# Design review of a minibinder against CheY

The target was the chemotaxis protein CheY from Desulfovibrionales.

Target sequence: MPMLIVADDSMFQRFQSAKTAKEAGFEVIEAKDGAECLRLLREHHPDVLLLDLNMPDPGGVAVLEALAAEAADVRVCVVTADIQETTKARCLELGARAFLNKPVDHDVLRRMLADLLAECGC

Starting binder: SREEIEAELARFSLDELYDVFEEFVEVLLAAPGISPRRRRRYEEEYREIRRLYEEVRSKPEDEREELLEEMREKIAVFIATAEEEQRQQ

This is the structural model for those sequences.
């Protein structure tokens, strides 16, 4: 079963994203902040990471930077309220595979997760 | 964050809004170590919003809009308050 971490400091957003990911066929692990996210990434080596940028330090960009520096094999989808082009460009430069704006359309998220899973050859 | 929650809730139909709220409340009530006082408050809010849901549902569709907006706002406030409490623990 493919594994996904959802990293978001909003309990409601994590709940919503976790529900969608489970419906898409993932085993889901939740991280409430960036530090927990980094620890779980090392422990579990998930196939996909749903990553909020607006988390307490280390925030989502710092997590993405760490993954890029390690050439980690996880597929990262960034989910954020920040609609600035510079933020999106930065995330894509760091290797993010997808970028979704909040509020999340969960039909779009479900389809994106299916596409990411197909790219993994799972 | 309250504005983010309201924006997300605006995407739901009446029944979807209530279903999401009910599922979220169940997550809160199942939290390890929830205090009896906090449990009672969540249960009271749940009952209040359930009454509001039934009231909206009882109206003709063209008479629902103001009450549905009130329901959405109350749910958004509830969620935002619960999140703030969780962050402070």
């Amino acid at each position: 079963m493919p594994m996904l971490i959802v990293a978001d400091d909003s309990m409601f957003q994590r709940f919503q994203s976790a529900k969608t990911a489970k419906e898409a066929g993932f085993e889901v692990i939740e991280a409430k902040d960036g530090a927990e996210c980094l620890r779980l990434l090392r422990e579990h080596h998930p196939d996909v990471l749903l990553l909020d940028l607006n988390m307490p330090d280390p925030g989502g960009v710092a997590v993405l930077e760490a993954l890029a520096a390690e050439a980690a094999d996880v597929r990262v989808c960034v989910v954020t309220a920040d609609i600035q082009e510079t933020t999106k460009a930065r995330c894509l430069e760091l290797g993010a595979r997808a970028f979704l704006n909040k509020p999340v359309d969960h039909d779009v998220l479900r389809r994106m997760l299916a596409d990411l899973l197909a790219e993994c050859g799972c | 964050s309250r504005e983010e929650i309201e924006a997300e809730l605006a995407r739901f139909s009446l029944d979807e809004l209530y279903d999401v709220f009910e599922e979220f409340v169940e997550v809160l009530l199942a939290a390890p170590g929830i205090s009896p006082r906090r449990r009672r408050r969540y249960e009271e809010e749940y009952r209040e919003i359930r009454r509001l849901y039934e009231e909206v549902r009882s109206k003709p569709e063209d008479e629902r809009e103001e009450l549905l907006e009130e329901m959405r706002e109350k749910i958004a406030v509830f969620i935002a308050t619960a999140e703030e409490e969780q962050r402070q623990q």

All structures and binding outcomes here were computed, and none was checked by experiment.

## Helix 2 and the hydrophobic patch

Round 1 made the binder mutations Val20Leu, Glu23Gln and Leu28Phe. Val20 had touched target Phe12, Leu28 had touched target Met11, and Glu23 had lain against target Phe15 while forming a salt bridge with target Lys19. The variant showed no predicted gain or loss, so the starting design remained the current lead. Leu20 additionally reached target Phe15, Gln23 lost the salt bridge, and Phe28 kept its partner, so the effects may have cancelled.

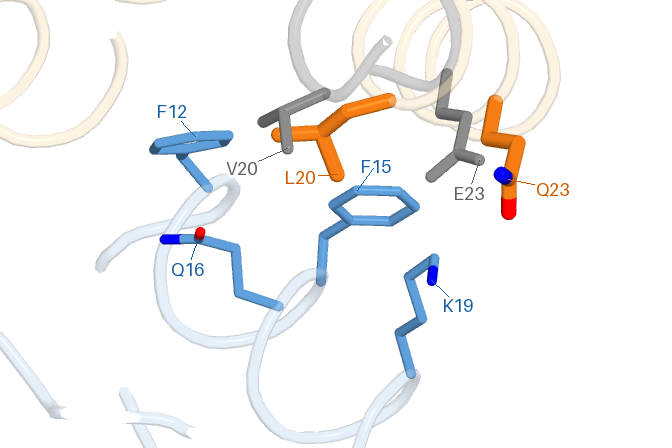
Val20Leu and Glu23Gln near target Phe12, Phe15, Gln16 and Lys19, with old side chains gray, new ones orange and target residues blue. Each close-up shows one of several predicted models, with close polar atoms joined by dashes; only those that persist from model to model count as bonds in the text.

Round 2 combined Glu4Thr, Leu9Ala and Phe24Met. Glu4 had grazed target Ala81, Leu9 had met target Phe12, and Phe24 had spanned target Met11, Phe12 and Phe15. The binder ended up with weaker predicted binding. No reliable pose emerged, but shrinking two hydrophobic side chains plausibly left this patch poorly covered.

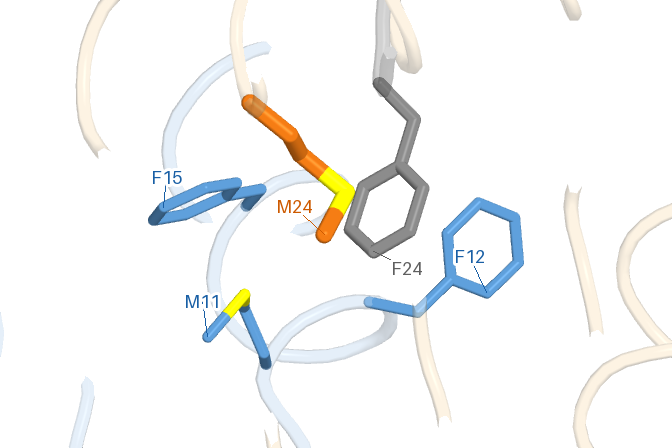
Phe24Met beside target Met11, Phe12 and Phe15.

Round 3 tried Leu9Asp, Val20Leu and Glu83Arg. Leu9 and Val20 had both touched target Phe12, while Glu83 had hydrogen-bonded to its backbone and to target Ser10. With these mutations, the modelled hold loosened greatly, and the binder could not be placed with confidence. Likely costs were a charge beside an aromatic ring and arginine's inability to replace glutamate as a hydrogen-bond acceptor.

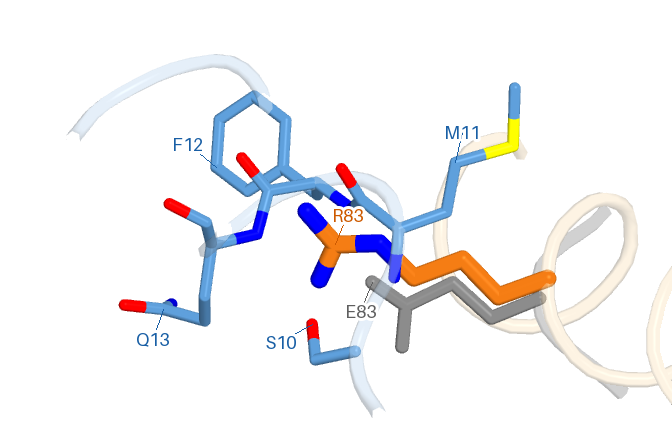
Glu83Arg, laid onto the earlier pose, near target Ser10, Met11, Phe12 and Gln13.

Round 4 tested Glu23Leu alone, replacing the binder's contact with target Phe15 and Lys19. In a word, the prediction was worse. The pose was uncertain, and losing the salt bridge was an incomplete explanation, since round 1 had tolerated that.

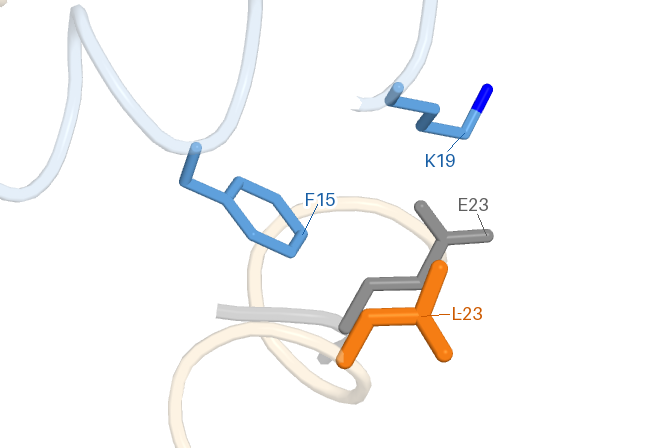
Glu23Leu beside target Phe15 and Lys19.

Round 5 introduced Glu23Asp, Phe24Trp and Arg87Asp. The first two positions had covered target Met11, Phe12, Phe15 and Lys19, while Arg87 had brushed target Asp9. The variant was predicted to bind worse and was dropped. Tryptophan may have been too bulky, but no dependable pose was available to show it.

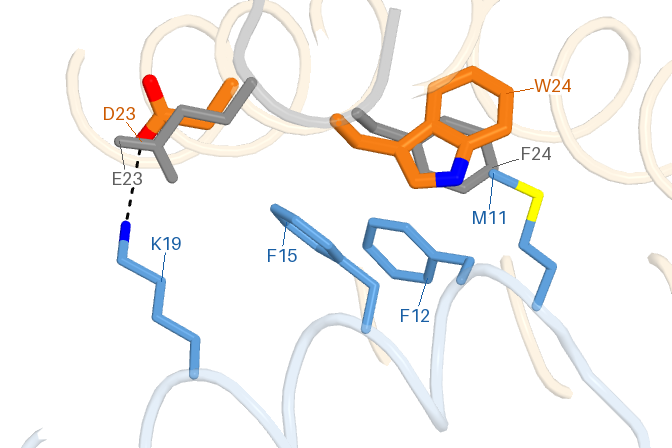
Phe24Trp and Glu23Asp near target Met11, Phe12, Phe15 and Lys19.

## Helix 1, its loop and helix 4

Round 6 brought Glu8Ser, Ala10Gln and Val20Leu. Glu8 had hydrogen-bonded to target Gln13, Gln16 and His106 and touched target Pro103; Ala10 had no steady partner, and Val20 had met target Phe12. Predicted binding ended up better, and this became the current lead. Ser8 only skimmed the target, Gln10 stayed free, and Leu20 covered target Phe12 and Phe15. Broader hydrophobic packing may have outweighed the lost hydrogen bonds, though no mutation was isolated.

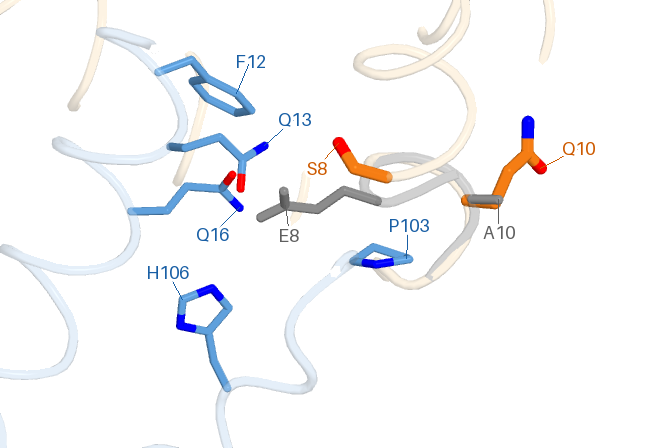
Glu8Ser and Ala10Gln with target Phe12, Gln13, Gln16, Pro103 and His106.

Round 7 combined Arg11Thr, Phe24Tyr and Glu83Asp. Arg11 had bonded to the backbone of target Pro103, Phe24 had covered the hydrophobic patch, and Glu83 had engaged target Ser10, Met11 and Phe12. With these present, the computed grip held steady, and the current lead stayed. Thr11 lost contact, Tyr24 kept the same packing, and Asp83 bonded to target Ser10 and the adjoining backbone. Retaining a ring and a carboxylate probably preserved what mattered.

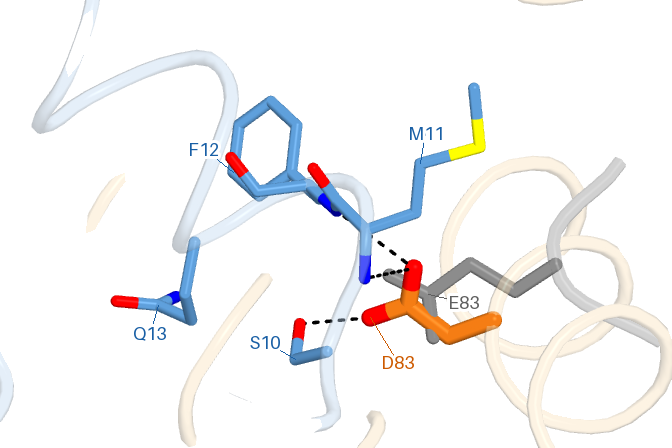
Glu83Asp near target Ser10, Met11, Phe12 and Gln13.

Round 8 made only Arg11Ser, replacing the arginine that leaned on target Pro103. The predicted verdict was better, and the mutation was carried forward. Ser11 lay against target His106 and hydrogen-bonded to its backbone. Binder Ala7 gained contact with target Pro103, and binder Phe12 with target Gln16 and His106, suggesting that serine let the loop settle closer.

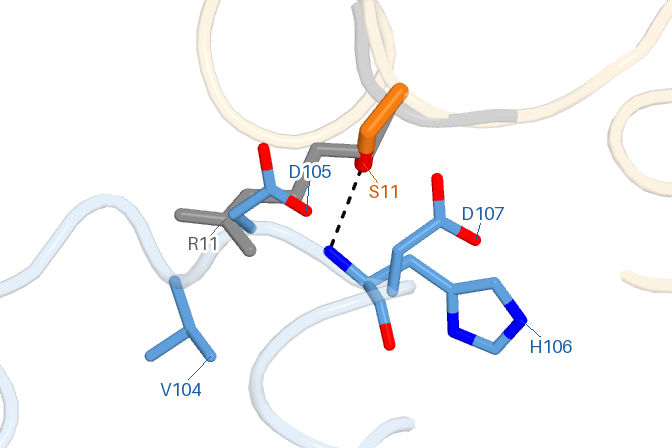
Arg11Ser, with the old binder laid onto the new pose, near target Val104, Asp105, His106 and Asp107.

Round 9 tried Glu4Ala, Glu66Arg and Ile79Ala. Glu4 had grazed target Pro103, Glu66 had no steady partner, and Ile79 had touched target Phe12. The variant was a keeper, predicted to bind better. Ala4 brushed target Gln13, Arg66 stayed free, and Ala79 still met target Phe12, now joined by binder Leu9. Binder Ser8 and Leu20 both reached target Gln16. Less bulk at position 79 may have allowed a snugger fit, though its contribution was not isolated.

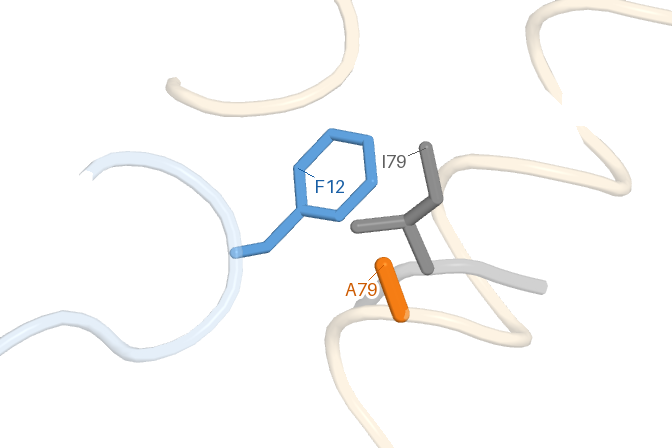
Ile79Ala beside target Phe12.

Round 10 introduced Ala7Ser, Ser11Arg and Asp19Glu. Ala7 had touched target Pro103, Ser11 had met target Asp105 and His106, and Asp19 had paired with target Lys19. The binder ended up far worse in predicted binding. Ser7 and Glu19 kept those partners, while Arg11 formed salt bridges with target Asp105 and Asp107. These apparently could not replace serine's close backbone bond, consistent with round 8.

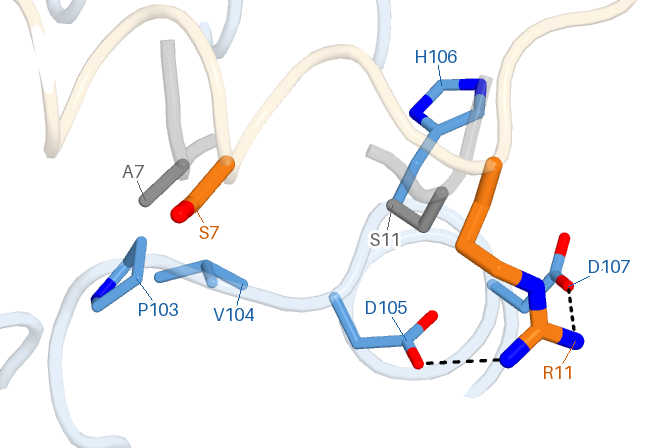
Ser11Arg and Ala7Ser along target Pro103 through Asp107.

## The rim of the hydrophobic patch

Round 11 combined Glu23Asp, Gln86Ala and Gln89Asp. Binder Glu23 had engaged target Phe15 and Lys19, Gln86 had touched target Met11, and Gln89 had no steady partner. With these mutations, the modelled hold tightened, and the variant became the current lead. Asp23 kept its contacts and also packed against target Lys19. Ala86 still met target Met11, although binder Leu28 no longer did. The shorter acid may have fitted better here, which would point to its companions as the trouble in round 5.

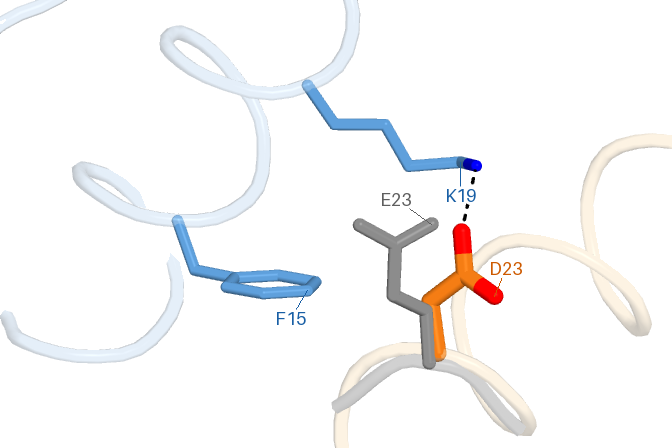
Glu23Asp beside target Phe15 and Lys19.

Round 12 tested Val27Arg, where valine had rested on target Phe15. The prediction was neutral, and valine stayed. Arg27 kept that contact and paired with target Glu30, but nearby target Lys22 probably offset the attraction.

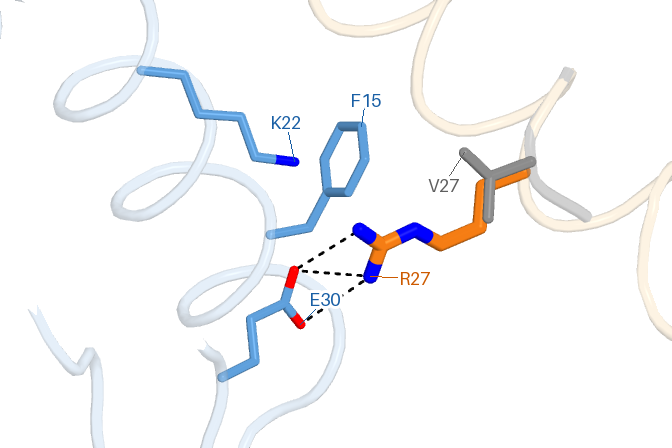
Val27Arg near target Phe15, Lys22 and Glu30.

Round 13 repeated Val27Arg beside target Phe15, adding Glu44Arg and Gln88Arg at positions without steady target contacts. The variant brought neither gain nor loss in predicted binding and was set aside. Arg27 behaved as before, and the other arginines stayed off the interface, likely explaining their lack of effect.

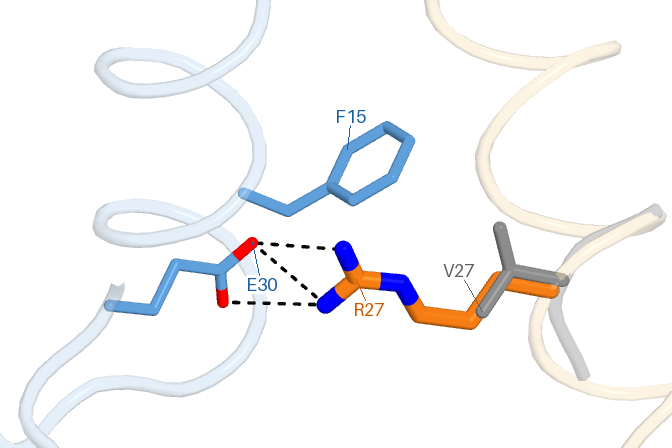
Val27Arg with target Phe15 and Glu30.

## Contacts around target Gln16 and His106

Round 14 tried Ser8Glu, Ser11Tyr and Ala82Phe. Ser8 had hydrogen-bonded to target Gln16, Ser11 to the backbone of target His106, and Ala82 had grazed target Met11. Computed binding ended up far weaker. The pose shifted: Glu8 bonded around target Ser10, Tyr11 moved to target Pro103, and Phe82 met target Met11. Binder Ala7 and Phe12 lost target Pro103 and His106, respectively, suggesting that the larger side chains had unseated the loop.

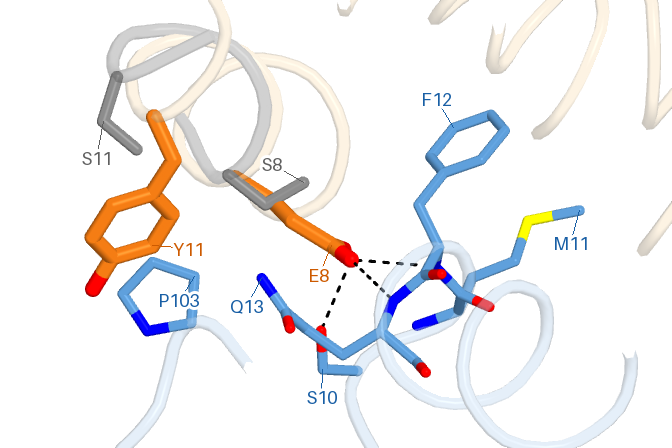
Ser8Glu and Ser11Tyr, with the old binder laid onto the new pose, near target Ser10 through Gln13 and Pro103.

Round 15 made Ser8Ala, Phe12Tyr and Leu20Thr. All three old residues had contacted target Gln16; binder Phe12 had also met target His106, and Leu20 had reached target Phe12, Phe15 and Lys19. With these present, the predicted hold loosened. Tyr12 bonded to target Gln16, but Ala8 lost its hydrogen bonds and Thr20 retained only target Phe15 and Lys19. Thinner hydrophobic coverage was a plausible cause.

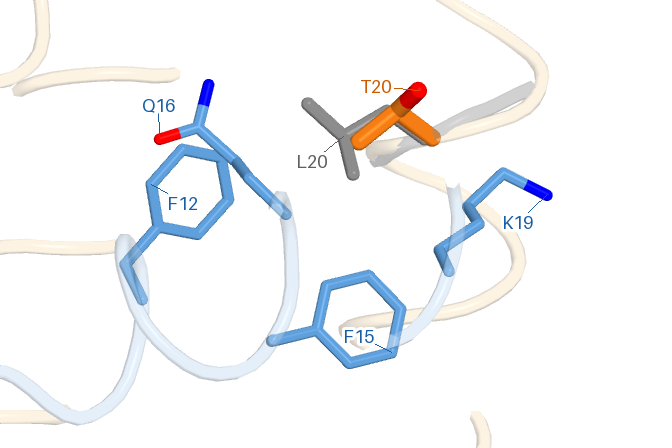
Leu20Thr near target Phe12, Phe15, Gln16 and Lys19.

Round 16 combined Ser8Leu, Asp23Val and Ala82Val. Ser8 had bonded to target Gln16, Asp23 had paired with target Lys19, and Ala82 had skimmed target Met11. The computed result was neutral, leaving the current lead in place. Leu8 lay against target Phe12 and Gln16, Val23 against target Phe15 and Lys19, and Val82 against target Met11. This packing may have balanced the lost polar bonds and the contacts shed by binder Phe24, Val27 and Ala86.

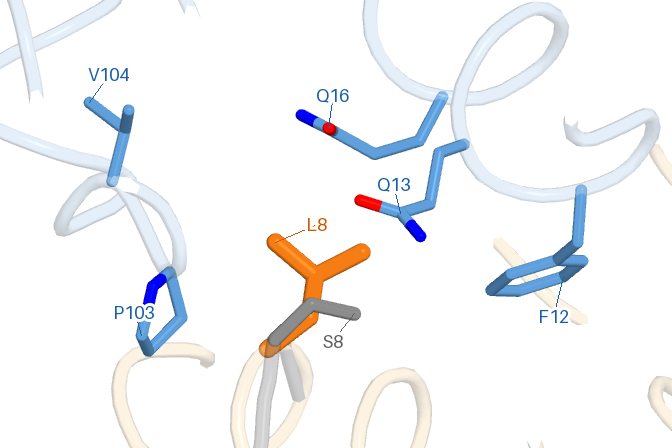
Ser8Leu near target Phe12, Gln13, Gln16, Pro103 and Val104.

Round 17 introduced Phe12Ile, Asp19Tyr and Ala86Pro. Binder Phe12 had touched target Gln16 and His106, Asp19 had paired with target Lys19, and Ala86 had met target Met11. The variant was dropped, with far worse predicted binding. None of the new residues held a steady contact, and binder Glu16 lost its salt bridge to target Arg110. These losses probably added up, and proline may also have disturbed helix 4.

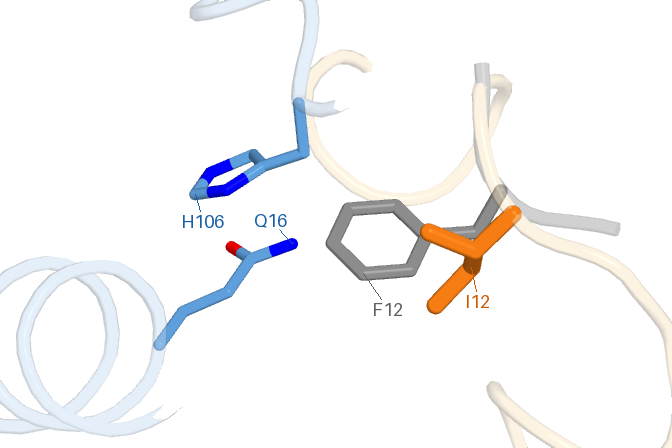
Phe12Ile beside target Gln16 and His106.

## The whole interface

The best design came from round 11 and was predicted to bind far better than the start, with a confidently modelled interface. It carried Glu4Ala, Glu8Ser, Ala10Gln, Arg11Ser, Val20Leu, Glu23Asp, Glu66Arg, Ile79Ala, Gln86Ala and Gln89Asp.

Final binder: SREAIEASLQSFSLDELYDLFEDFVEVLLAAPGISPRRRRRYEEEYREIRRLYEEVRSKPEDERERLLEEMREKIAVFAATAEEEARQD

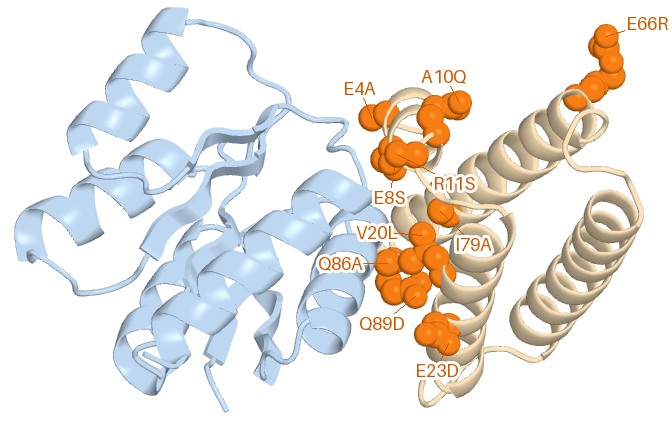
The final complex, with the target pale blue, the binder pale orange and side chains changed from the start as orange spheres.

The predictions favored hydrophobic cover for target Met11, Phe12 and Phe15, supplied chiefly by binder Leu9, Leu20, an aromatic ring at 24 and Val27, with alanines at 79 and 86. Near target Gln16 and His106, they favored binder Ser8, Ser11 and Phe12, although only Ser11 showed its benefit in isolation. Acids suited binder positions 19 and 23 beside target Lys19, position 16 beside target Arg110, and position 83 beside target Ser10.

The predictions argued against bulky residues at binder position 11 and leucine at 23, and an added salt bridge from 27 earned nothing. With less certainty, because the mutations came in groups, they also disfavored alanine or aspartate at 9, isoleucine at 12, tyrosine at 19, threonine at 20, methionine or tryptophan at 24, arginine at 83 and proline at 86.